A phenylalanine at the end of a helix, just after a pair of leucines, marked the site on our target, a bacterial DUF5615 domain-containing protein.

The target sequence was: MRYLIDAQLPYMLAEVLKSKGYVVIYTDDLPEKDETSDTFIRQVSMRENRIVITKDSDFLDSYLLFGQPPRLLLVTTGNIKNRQLLDLFRNNIAMIDELFLVHAFIELTNNDYIVHE

The starting antibody Fv was: VH: QVQLVESGGGVVRPGRSLRLSCAASGFTFSKYLMNWVRQAPGKGLEWVAYIIGLTGTKYYRDSVKGRFTISRDDSKNTLYLQMNSLRTEDTAVYYCARKLYVKVGKGYFFAGMDVWGLGTTVTVSS VL: DIVMTQSPLSLSVTPGEPASISCRSSQSLLLFNGNNRLDWYLQKPGHSPQLLIYLASNRASGVPDRFSGSGSGTEYTLKISRVEAEDVGVYYCMQSSQDKYTFGQGTKLEIK

A model of the two together, with the target as the first chain:
């Protein structure tokens, strides 16, 4: 699958996913870098059919209201260490990626993942 | 059968308060975006407010913002509208309406208000 | 706020004849996903509103196929291929392209 990672998440997450063979953009790598608007992230996700990975519930609101982004991975782990976050992704991303073949909204918690749709 | 039933309308003087309720049945209320829409006598439809089920995010038309509060109690399948500092221009029939939850491609999102209640009448007069 | 302008405001139609109602928006209702965030409602005399068309062109459940919606961007049309007596009422368009919703002023349809 193709992913777009919101800059609220660590840059090293993009490297972890790339190392597993996924196509990934990190928002700071876009032309406006750390000033990239939520509107622009949604546009790129629609245009390039990317799953948005974010901690920001405003993306859940726009997913529900407008279908933008088309698919959402919401991270609700809170303030955990970057190593712990990266390990959650290392352990779970293969299963989550397969679930995105038929689902559009998945949540990653400290302990597990939840398939919403 | 999906159903919405409004209550709590009445006749009040300007500056007073009313609380409207909308009892929902026949669907998973907690998932749905819910609206209040009003219609003044002899006039068209006017959107008032909505609340998103999963996030609780609220939006209001400008003319009621700060005076009206939309809320929901998912354990009771009930939508509310607390109306404070009522004005004569708030006189209307108030409808509760559910937003249609649609699949478009692989995603699900809200479009159109597919179920409406019968309305409850609010009259604000001196 | 997005202003929704309907035309005509009143329409008198012979049964069996077609009818057409326009809705114009002050801004584009087309989102990045290609959806036009425009709905059509009918309010029959003495009744609550009912959904006819969502996302510009999709008929709601139970709506006869004589109703069709079209348009994109700032201009939208509701068509009734053959008006029946039960179609009498006020037709409203509504936009949901932003966080606040706005209705058009309504089009009253009557039988001649």
């Amino acid at each position: 699958m193709r992913y777009l990672i919101d800059a609220q998440l660590p840059y090293m997450l993009a490297e972890v996913l790339k190392s597993k063979g996924y196509v990934v953009i990190y928002t700071d790598d876009l032309p406006e870098k750390d000033e990239t608007s939520d509107t622009f992230i949604r546009q790129v996700s629609m245009r390039e059919n990317r799953i948005v990975i974010t901690k920001d519930s405003d993306f859940l609101d726009s997913y529900l209201l407008f279908g933008q982004p088309p698919r959402l991975l919401l991270v609700t782990t809170g303030n955990i260490k970057n190593r712990q976050l990266l390990d959650l992704f290392r352990n779970n991303i293969a299963m989550i990626d397969e679930l995105f073949l038929v689902h559009a909204f998945i949540e990653l918690t400290n302990n597990d993942y939840i398939v919403h749709e | 059968q999906v159903q919405l039933v409004e209550s709590g309308g009445g006749v009040v003087r300007p500056g007073r308060s009313l609380r409207l309720s909308c009892a929902a049945s026949g669907f998973t209320f907690s998932k749905y975006l819910m609206n209040w829409v009003r219609q003044a006598p002899g006039k068209g439809l006017e959107w008032v407010a909505y609340i998103i089920g999963l996030t609780g995010t609220k939006y209001y038309r400008d003319s009621v913002k700060g005076r009206f509060t939309i809320s929901r109690d998912d354990s009771k399948n009930t939508l509310y509208l607390q109306m404070n500092s009522l004005r004569t221009e708030d006189t209307a029939v108030y409808y509760c309406a559910r937003k249609l939850y649609v699949k478009v491609g692989k995603g699900y999102f809200f479009a159109g208000m597919d179920v409406w209640g019968l309305g409850t009448t609010v009259t604000v007069s001196s | 706020d997005i202003v929704m302008t309907q035309s005509p405001l009143s329409l008198s139609v012979t049964p069996g004849e077609p009818a057409s109602i326009s809705c114009r928006s002050s801004q584009s209702l087309l989102l990045f996903n290609g959806n036009n965030r425009l709905d059509w409602y009918l309010q029959k005399p003495g009744h609550s509103p009912q959904l006819l068309i969502y996302l510009a062109s999709n008929r709601a459940s139970g709506v006869p196929d004589r109703f069709s919606g079209s348009g994109s961007g700032t201009e939208y049309t509701l068509k009734i291929s053959r008006v029946e007596a039960e179609d009498v009422g006020v037709y409203y368009c509504m936009q949901s392209s932003q966080d606040k919703y706005t209705f058009g002023q309504g089009t009253k349809l009557e039988i001649k």

Every structure and binding change here was computed, and none was measured. Antibody residues carry VH or VL and are numbered sequentially along each chain; all others belong to the target.

At the start, VH CDR-H2 lay against L60, D61, L64 and L65, VH CDR-H3 covered the helix end, and VL CDR-L1 met that phenylalanine, F66. Each round was built on the best design so far, the current lead.

## Round 1

The predicted binding call for VH G107N with VL N33H was a large loss. VH G107 had grazed Y63 and A104, while VL N33 had rested on M46 and hydrogen-bonded to the F66 backbone. The variant could not be placed reliably, so neither substitution could be singled out.

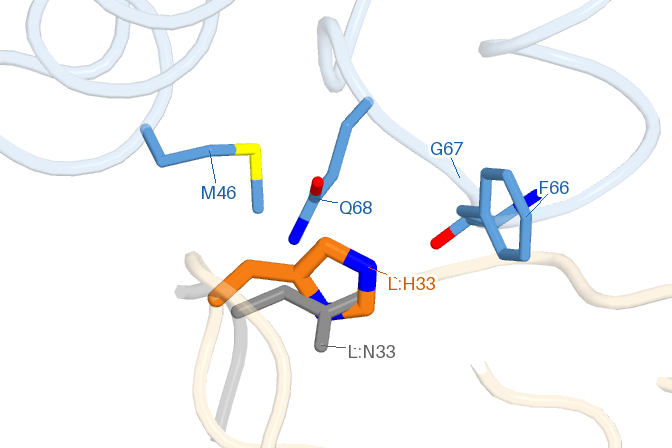
VL N33H is overlaid on the earlier pose near M46 and F66, with the old side chain gray, the new one orange and target residues blue. Only one of the repeated predictions is pictured each time, with dashes for its possible hydrogen bonds; the discussion ignores those that don't recur across predictions.

## Round 2

Given VH I52K and VH F109T, the variant was expected to fall far short of the current lead. VH I52 had leaned on D61 and L65, and VH F109 on L64, F66 and G67. Losing nonpolar surface there may have hurt, though the new arrangement was uncertain.

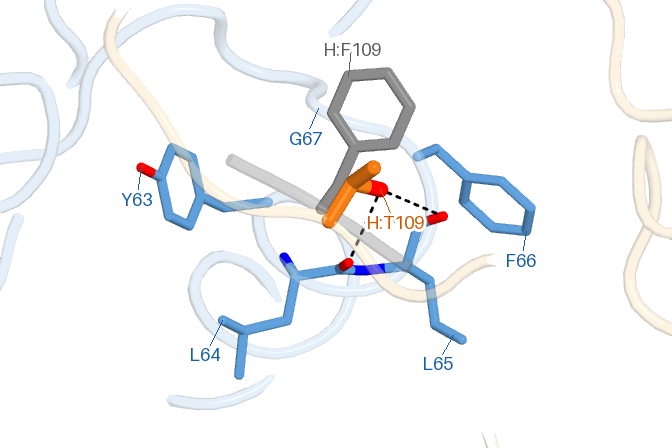
VH F109T is shown beside target residues Y63 through G67.

## Round 3

The binder bearing VL D99I was predicted to stick better than the current lead, and replaced it. Both side chains only brushed F66, so the contacts did not explain the gain. Removing a charge beside an aromatic ring may have helped.

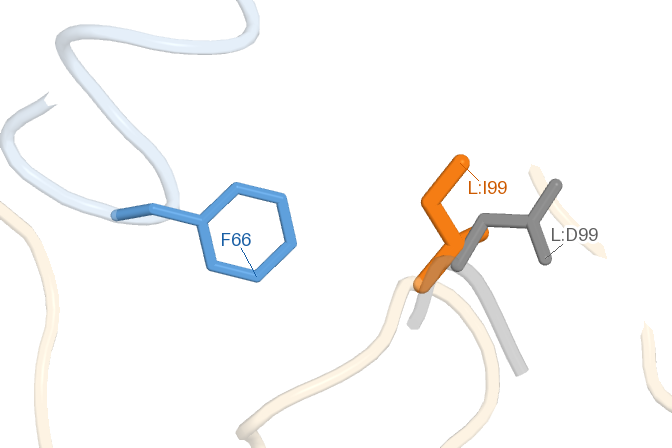
VL D99I is shown near target F66.

## Round 4

For VH Y50W with VH T57V, the computed call was a large loss. The tyrosine had rested against L65, and the threonine had hydrogen-bonded to D61. Valine cannot make that bond and tryptophan needs more room, but without a dependable pose, both explanations remained guesses.

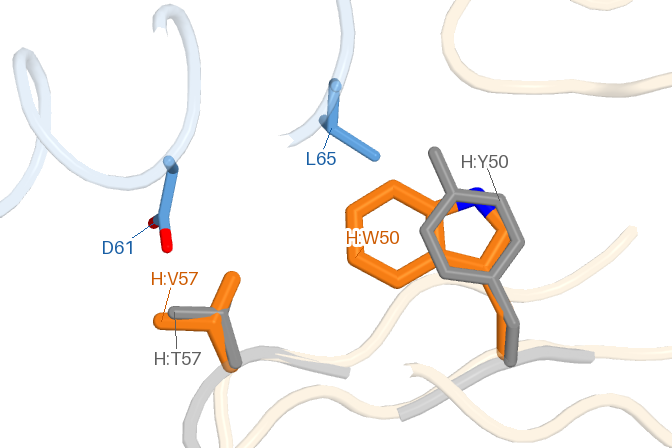
VH Y50W and VH T57V are overlaid on the earlier pose near D61 and L65.

## Round 5

Given VH K106R and VL F32D, the variant was expected to surpass the current lead, and both were carried forward. Arginine kept lysine's hydrogen bond to the L101 backbone and added packing against R71, V102 and H103, despite sharing R71's positive charge. VL D32 gave up the phenylalanine's packing on M46. Perhaps arginine's reach outweighed that, but the substitutions were not tested apart.

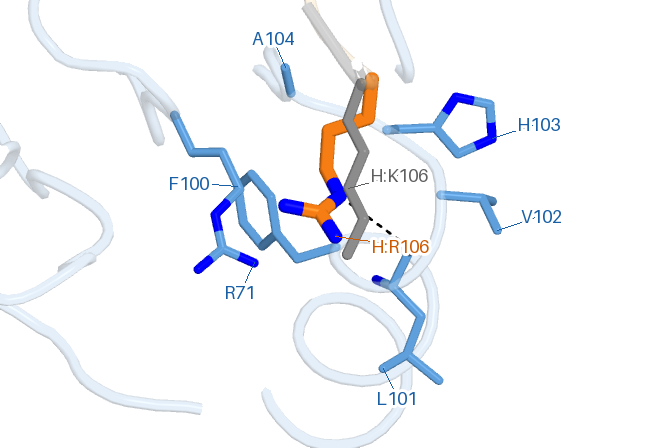
VH K106R is shown with target R71, L101, V102 and H103.

## Round 6

The binder bearing VH I52R, VH R106D and VL N33L was predicted to stick far worse than the current lead. The old residues had supplied packing on D61 and L65 and bonds to the L101 and F66 backbones. No trustworthy pose emerged. As in round 2, a long, charged side chain beside L65 was one suspect.

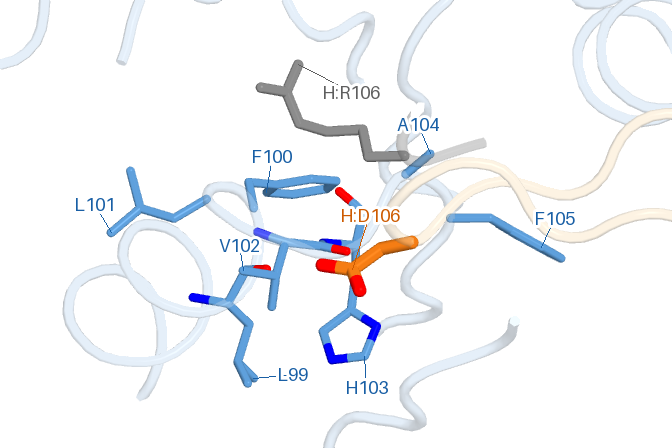
VH R106D is overlaid on the earlier pose near target residues L99 through F105.

## Round 7

The modelled call for VH R106S with VH F110N was essentially no change, so the current lead stayed. Serine lost arginine's packing and its bond to L101. VH N110 lost the ring's contact with L64, but kept the backbone-to-backbone bond and added another to that residue's backbone, which may have compensated.

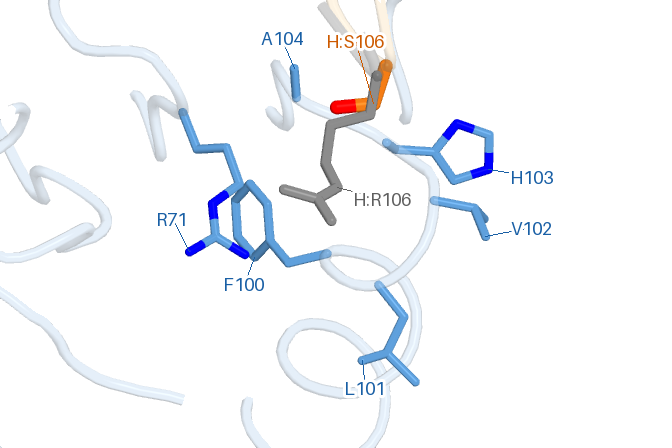
VH R106S is shown with target R71, L101, H103 and A104.

## Round 8

Given VH F109Q, VH F110Y and VL N33L, the variant was expected to roughly equal the current lead, and was not kept. VH Q109 held on to G67 but left L64, which VH Y110 still covered and VH Y101 now reached. VL L33 traded the F66 backbone bond for packing on M46. These exchanges seemed to balance.

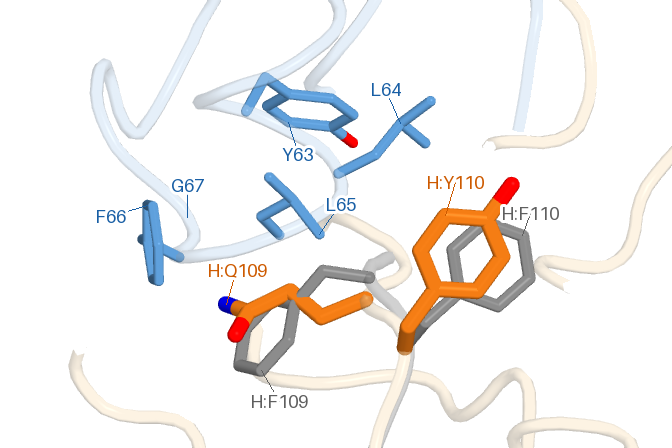
VH F109Q and VH F110Y are shown along target residues Y63 through G67.

## Round 9

The binder bearing VH R106G and VL R37K was predicted to stick about as well as the current lead, which stood. Glycine made no lasting contact, while lysine preserved the bond to the L65 backbone. Elsewhere, VL I99 settled against F66 and VH Y108 lost its backbone bond to Y63. Arginine at VH 106 again looked dispensable.

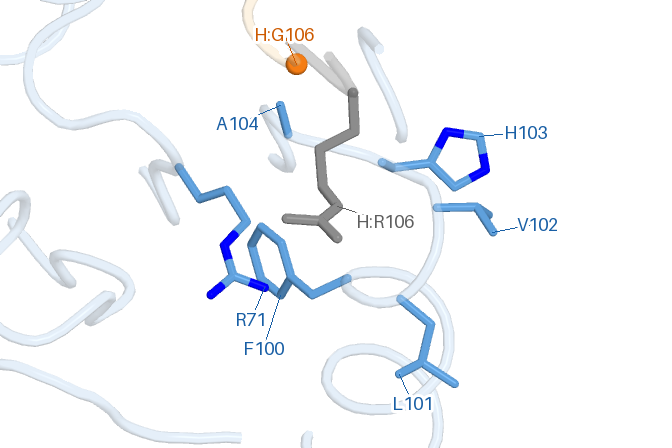
VH R106G is shown near target R71 and F100 through A104.

## Round 10

The predicted call for VH R106Q, VH G107T and VL I99T was a gain, and all three entered the current lead. Glutamine kept the L101 backbone bond without putting a positive charge beside R71. Where glycine had hardly reached the target, VH T107 nestled against Y63, G67 and P70 and hydrogen-bonded to the P70 backbone. VL T99 only skimmed L65 and F66.

Nearby, VH F109 gained packing on F66, and VL N33 on M46 and Q68, while VH Y108 lost its bond to Y63. Filling the space at VH 107 was an attractive explanation, but the credit belonged to the trio.

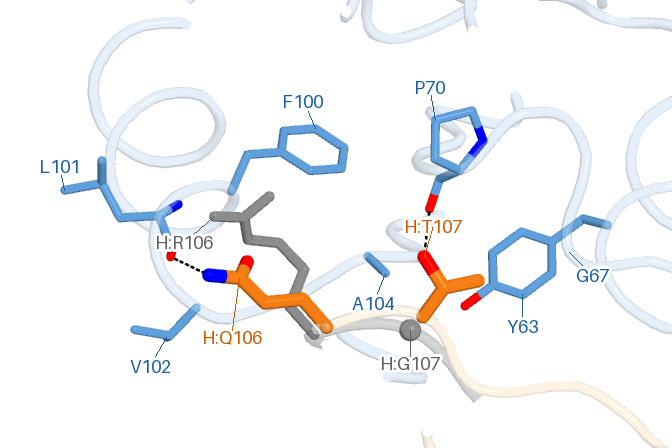
VH R106Q and VH G107T are shown with target Y63, G67, P70 and L101.

## Round 11

Given VL S96T, the variant was expected to roughly match the current lead, and was set aside. Serine and threonine alike scarcely reached F66, so the extra methyl group apparently had little to do.

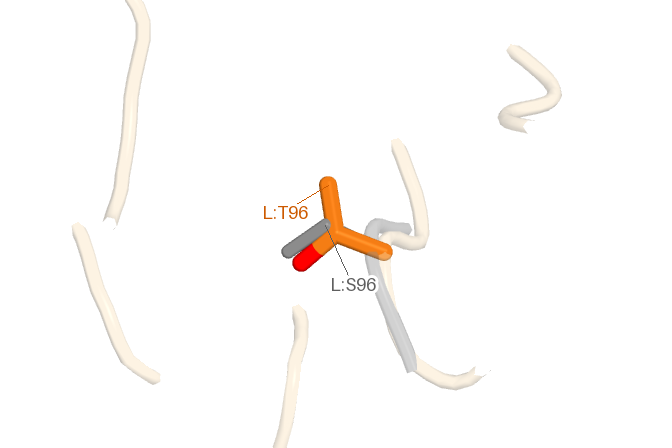
VL S96T is shown with no target residue close enough to draw.

## Round 12

The binder bearing VL L31D was predicted to stick worse than the current lead. Leucine had lain against F66, whereas aspartate only grazed F66 and Q68. Other VL residues picked up contacts with F66 and G67, but VH T107 lost its Y63 packing and P70 bond, and VH F109 left L64. This lone substitution suggested that the F66 ring preferred a nonpolar neighbour.

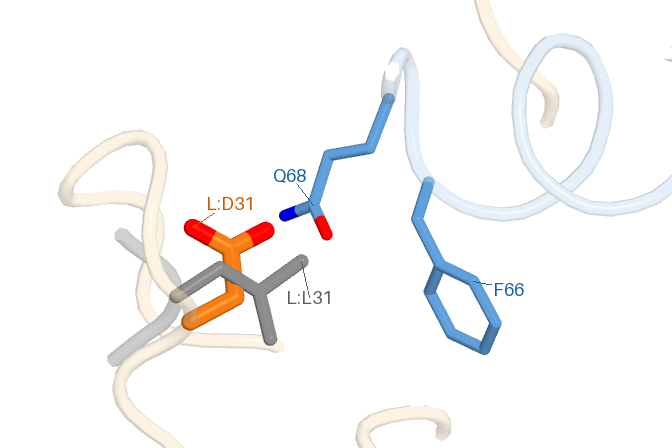
VL L31D is shown beside target F66 and Q68.

## Round 13

The computed call for VH I52V with VH T55N was a large loss. The shorter valine touched L64 instead of D61 and L65. Asparagine retained the L60 contact and the hydrogen bond to D61, but no longer packed against that aspartate. Close fit around D61 appeared to matter even with the bond intact.

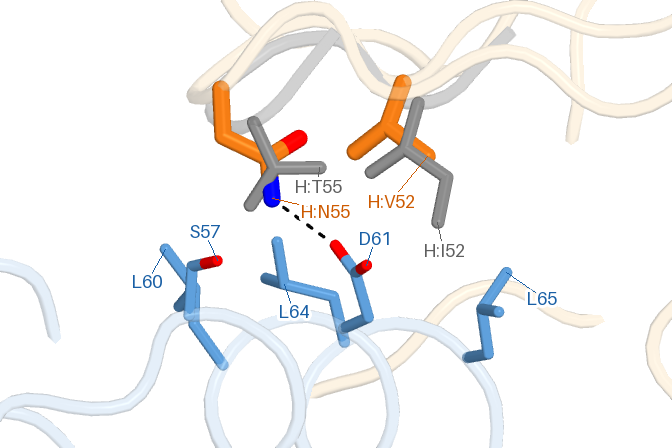
VH I52V and VH T55N are shown with target L60, D61, L64 and L65.

## Round 14

Given VH T107E and VL N33T, the variant was expected to fall short of the current lead. Glutamate kept only the packing on P70, and VL T33 only that on Q68. The bonds to the P70 and F66 backbones disappeared, and VH F109 left L64. A looser hold around the helix end plausibly accounted for the loss.

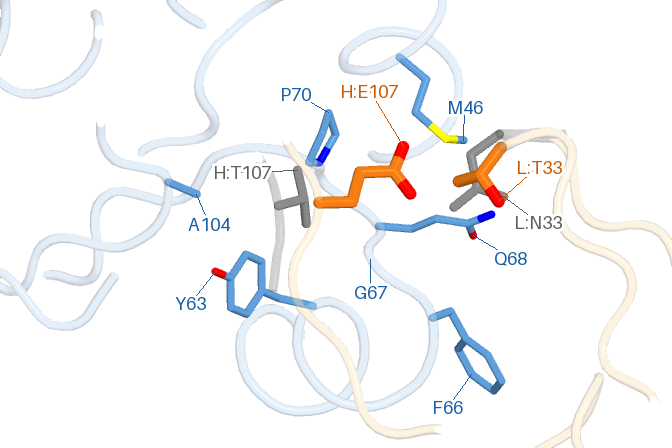
VH T107E and VL N33T are shown with target M46, Y63, F66, Q68 and P70.

## Round 15

The binder bearing VH L33Y and VH Y108W was predicted to stick far worse than the current lead. The leucine had just reached L65, and the original tyrosine had rested on E117. Both replacements were bulkier and may have crowded the interface, but no reliable pose was available to confirm it.

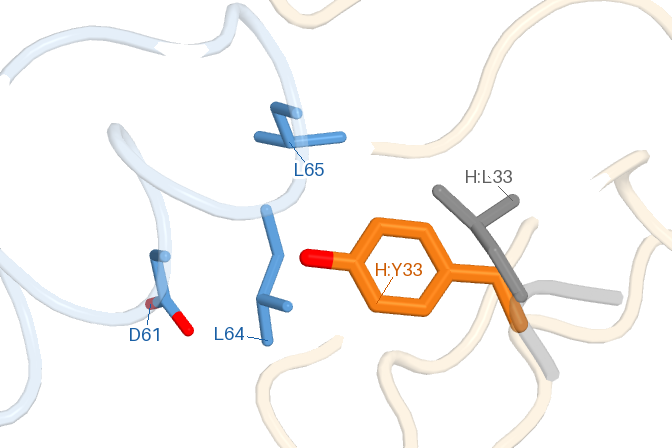
VH L33Y is shown near target D61, L64 and L65.

## Round 16

The modelled call for VL D32Y was about no change, and the current lead remained. Aspartate had only brushed the target, while tyrosine lay against Q43 and M46 and bonded through its backbone to Q68, as VL N33 now did too. Why these added contacts brought no benefit was unclear.

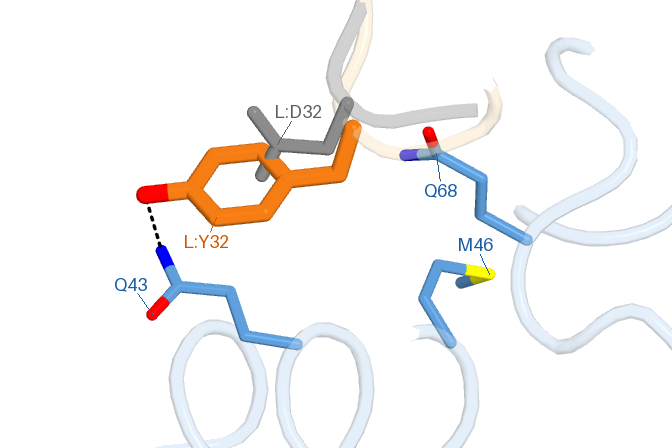
VL D32Y is shown with target Q43, M46 and Q68.

## What the predictions favored

The best design came from round 10 and was predicted to bind far better than the start. Its sequence was: VH: QVQLVESGGGVVRPGRSLRLSCAASGFTFSKYLMNWVRQAPGKGLEWVAYIIGLTGTKYYRDSVKGRFTISRDDSKNTLYLQMNSLRTEDTAVYYCARKLYVKVGQTYFFAGMDVWGLGTTVTVSS VL: DIVMTQSPLSLSVTPGEPASISCRSSQSLLLDNGNNRLDWYLQKPGHSPQLLIYLASNRASGVPDRFSGSGSGTEYTLKISRVEAEDVGVYYCMQSSQTKYTFGQGTKLEIK

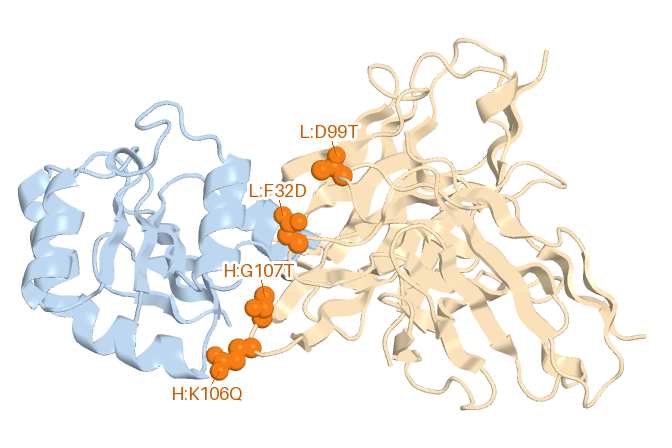
The final complex shows the target in pale blue and the binder in pale orange, with side chains that differ from the start as orange spheres.

Its net substitutions were VH K106Q, VH G107T, VL F32D and VL D99T.

So what did this target want? The predictions favored nonpolar cover for L64, L65 and F66, supplied by VH Y50, VH I52, VH L54 and VL L31, with small hydroxyl side chains at VH 55 and VH 57 bonding to D61. Rings at VH 109 and VH 110 added cover, although each was replaceable in combination with other substitutions.

They also favored hydrogen bonds to the target's exposed backbone, from threonine at VH 107, glutamine at VH 106, asparagine at VL 33, and arginine or lysine at VL 37. There was room for variety at VH 106 and VL 32, where more contact did not reliably mean better predicted binding.

The clearest thing to avoid was an acid at VL 31, beside F66. With less certainty, since those substitutions came in groups, the predictions also argued against charging or shortening VH I52, replacing the threonines at VH 55, VH 57 and VH 107, and adding bulk at VH 33, VH 50 or VH 108.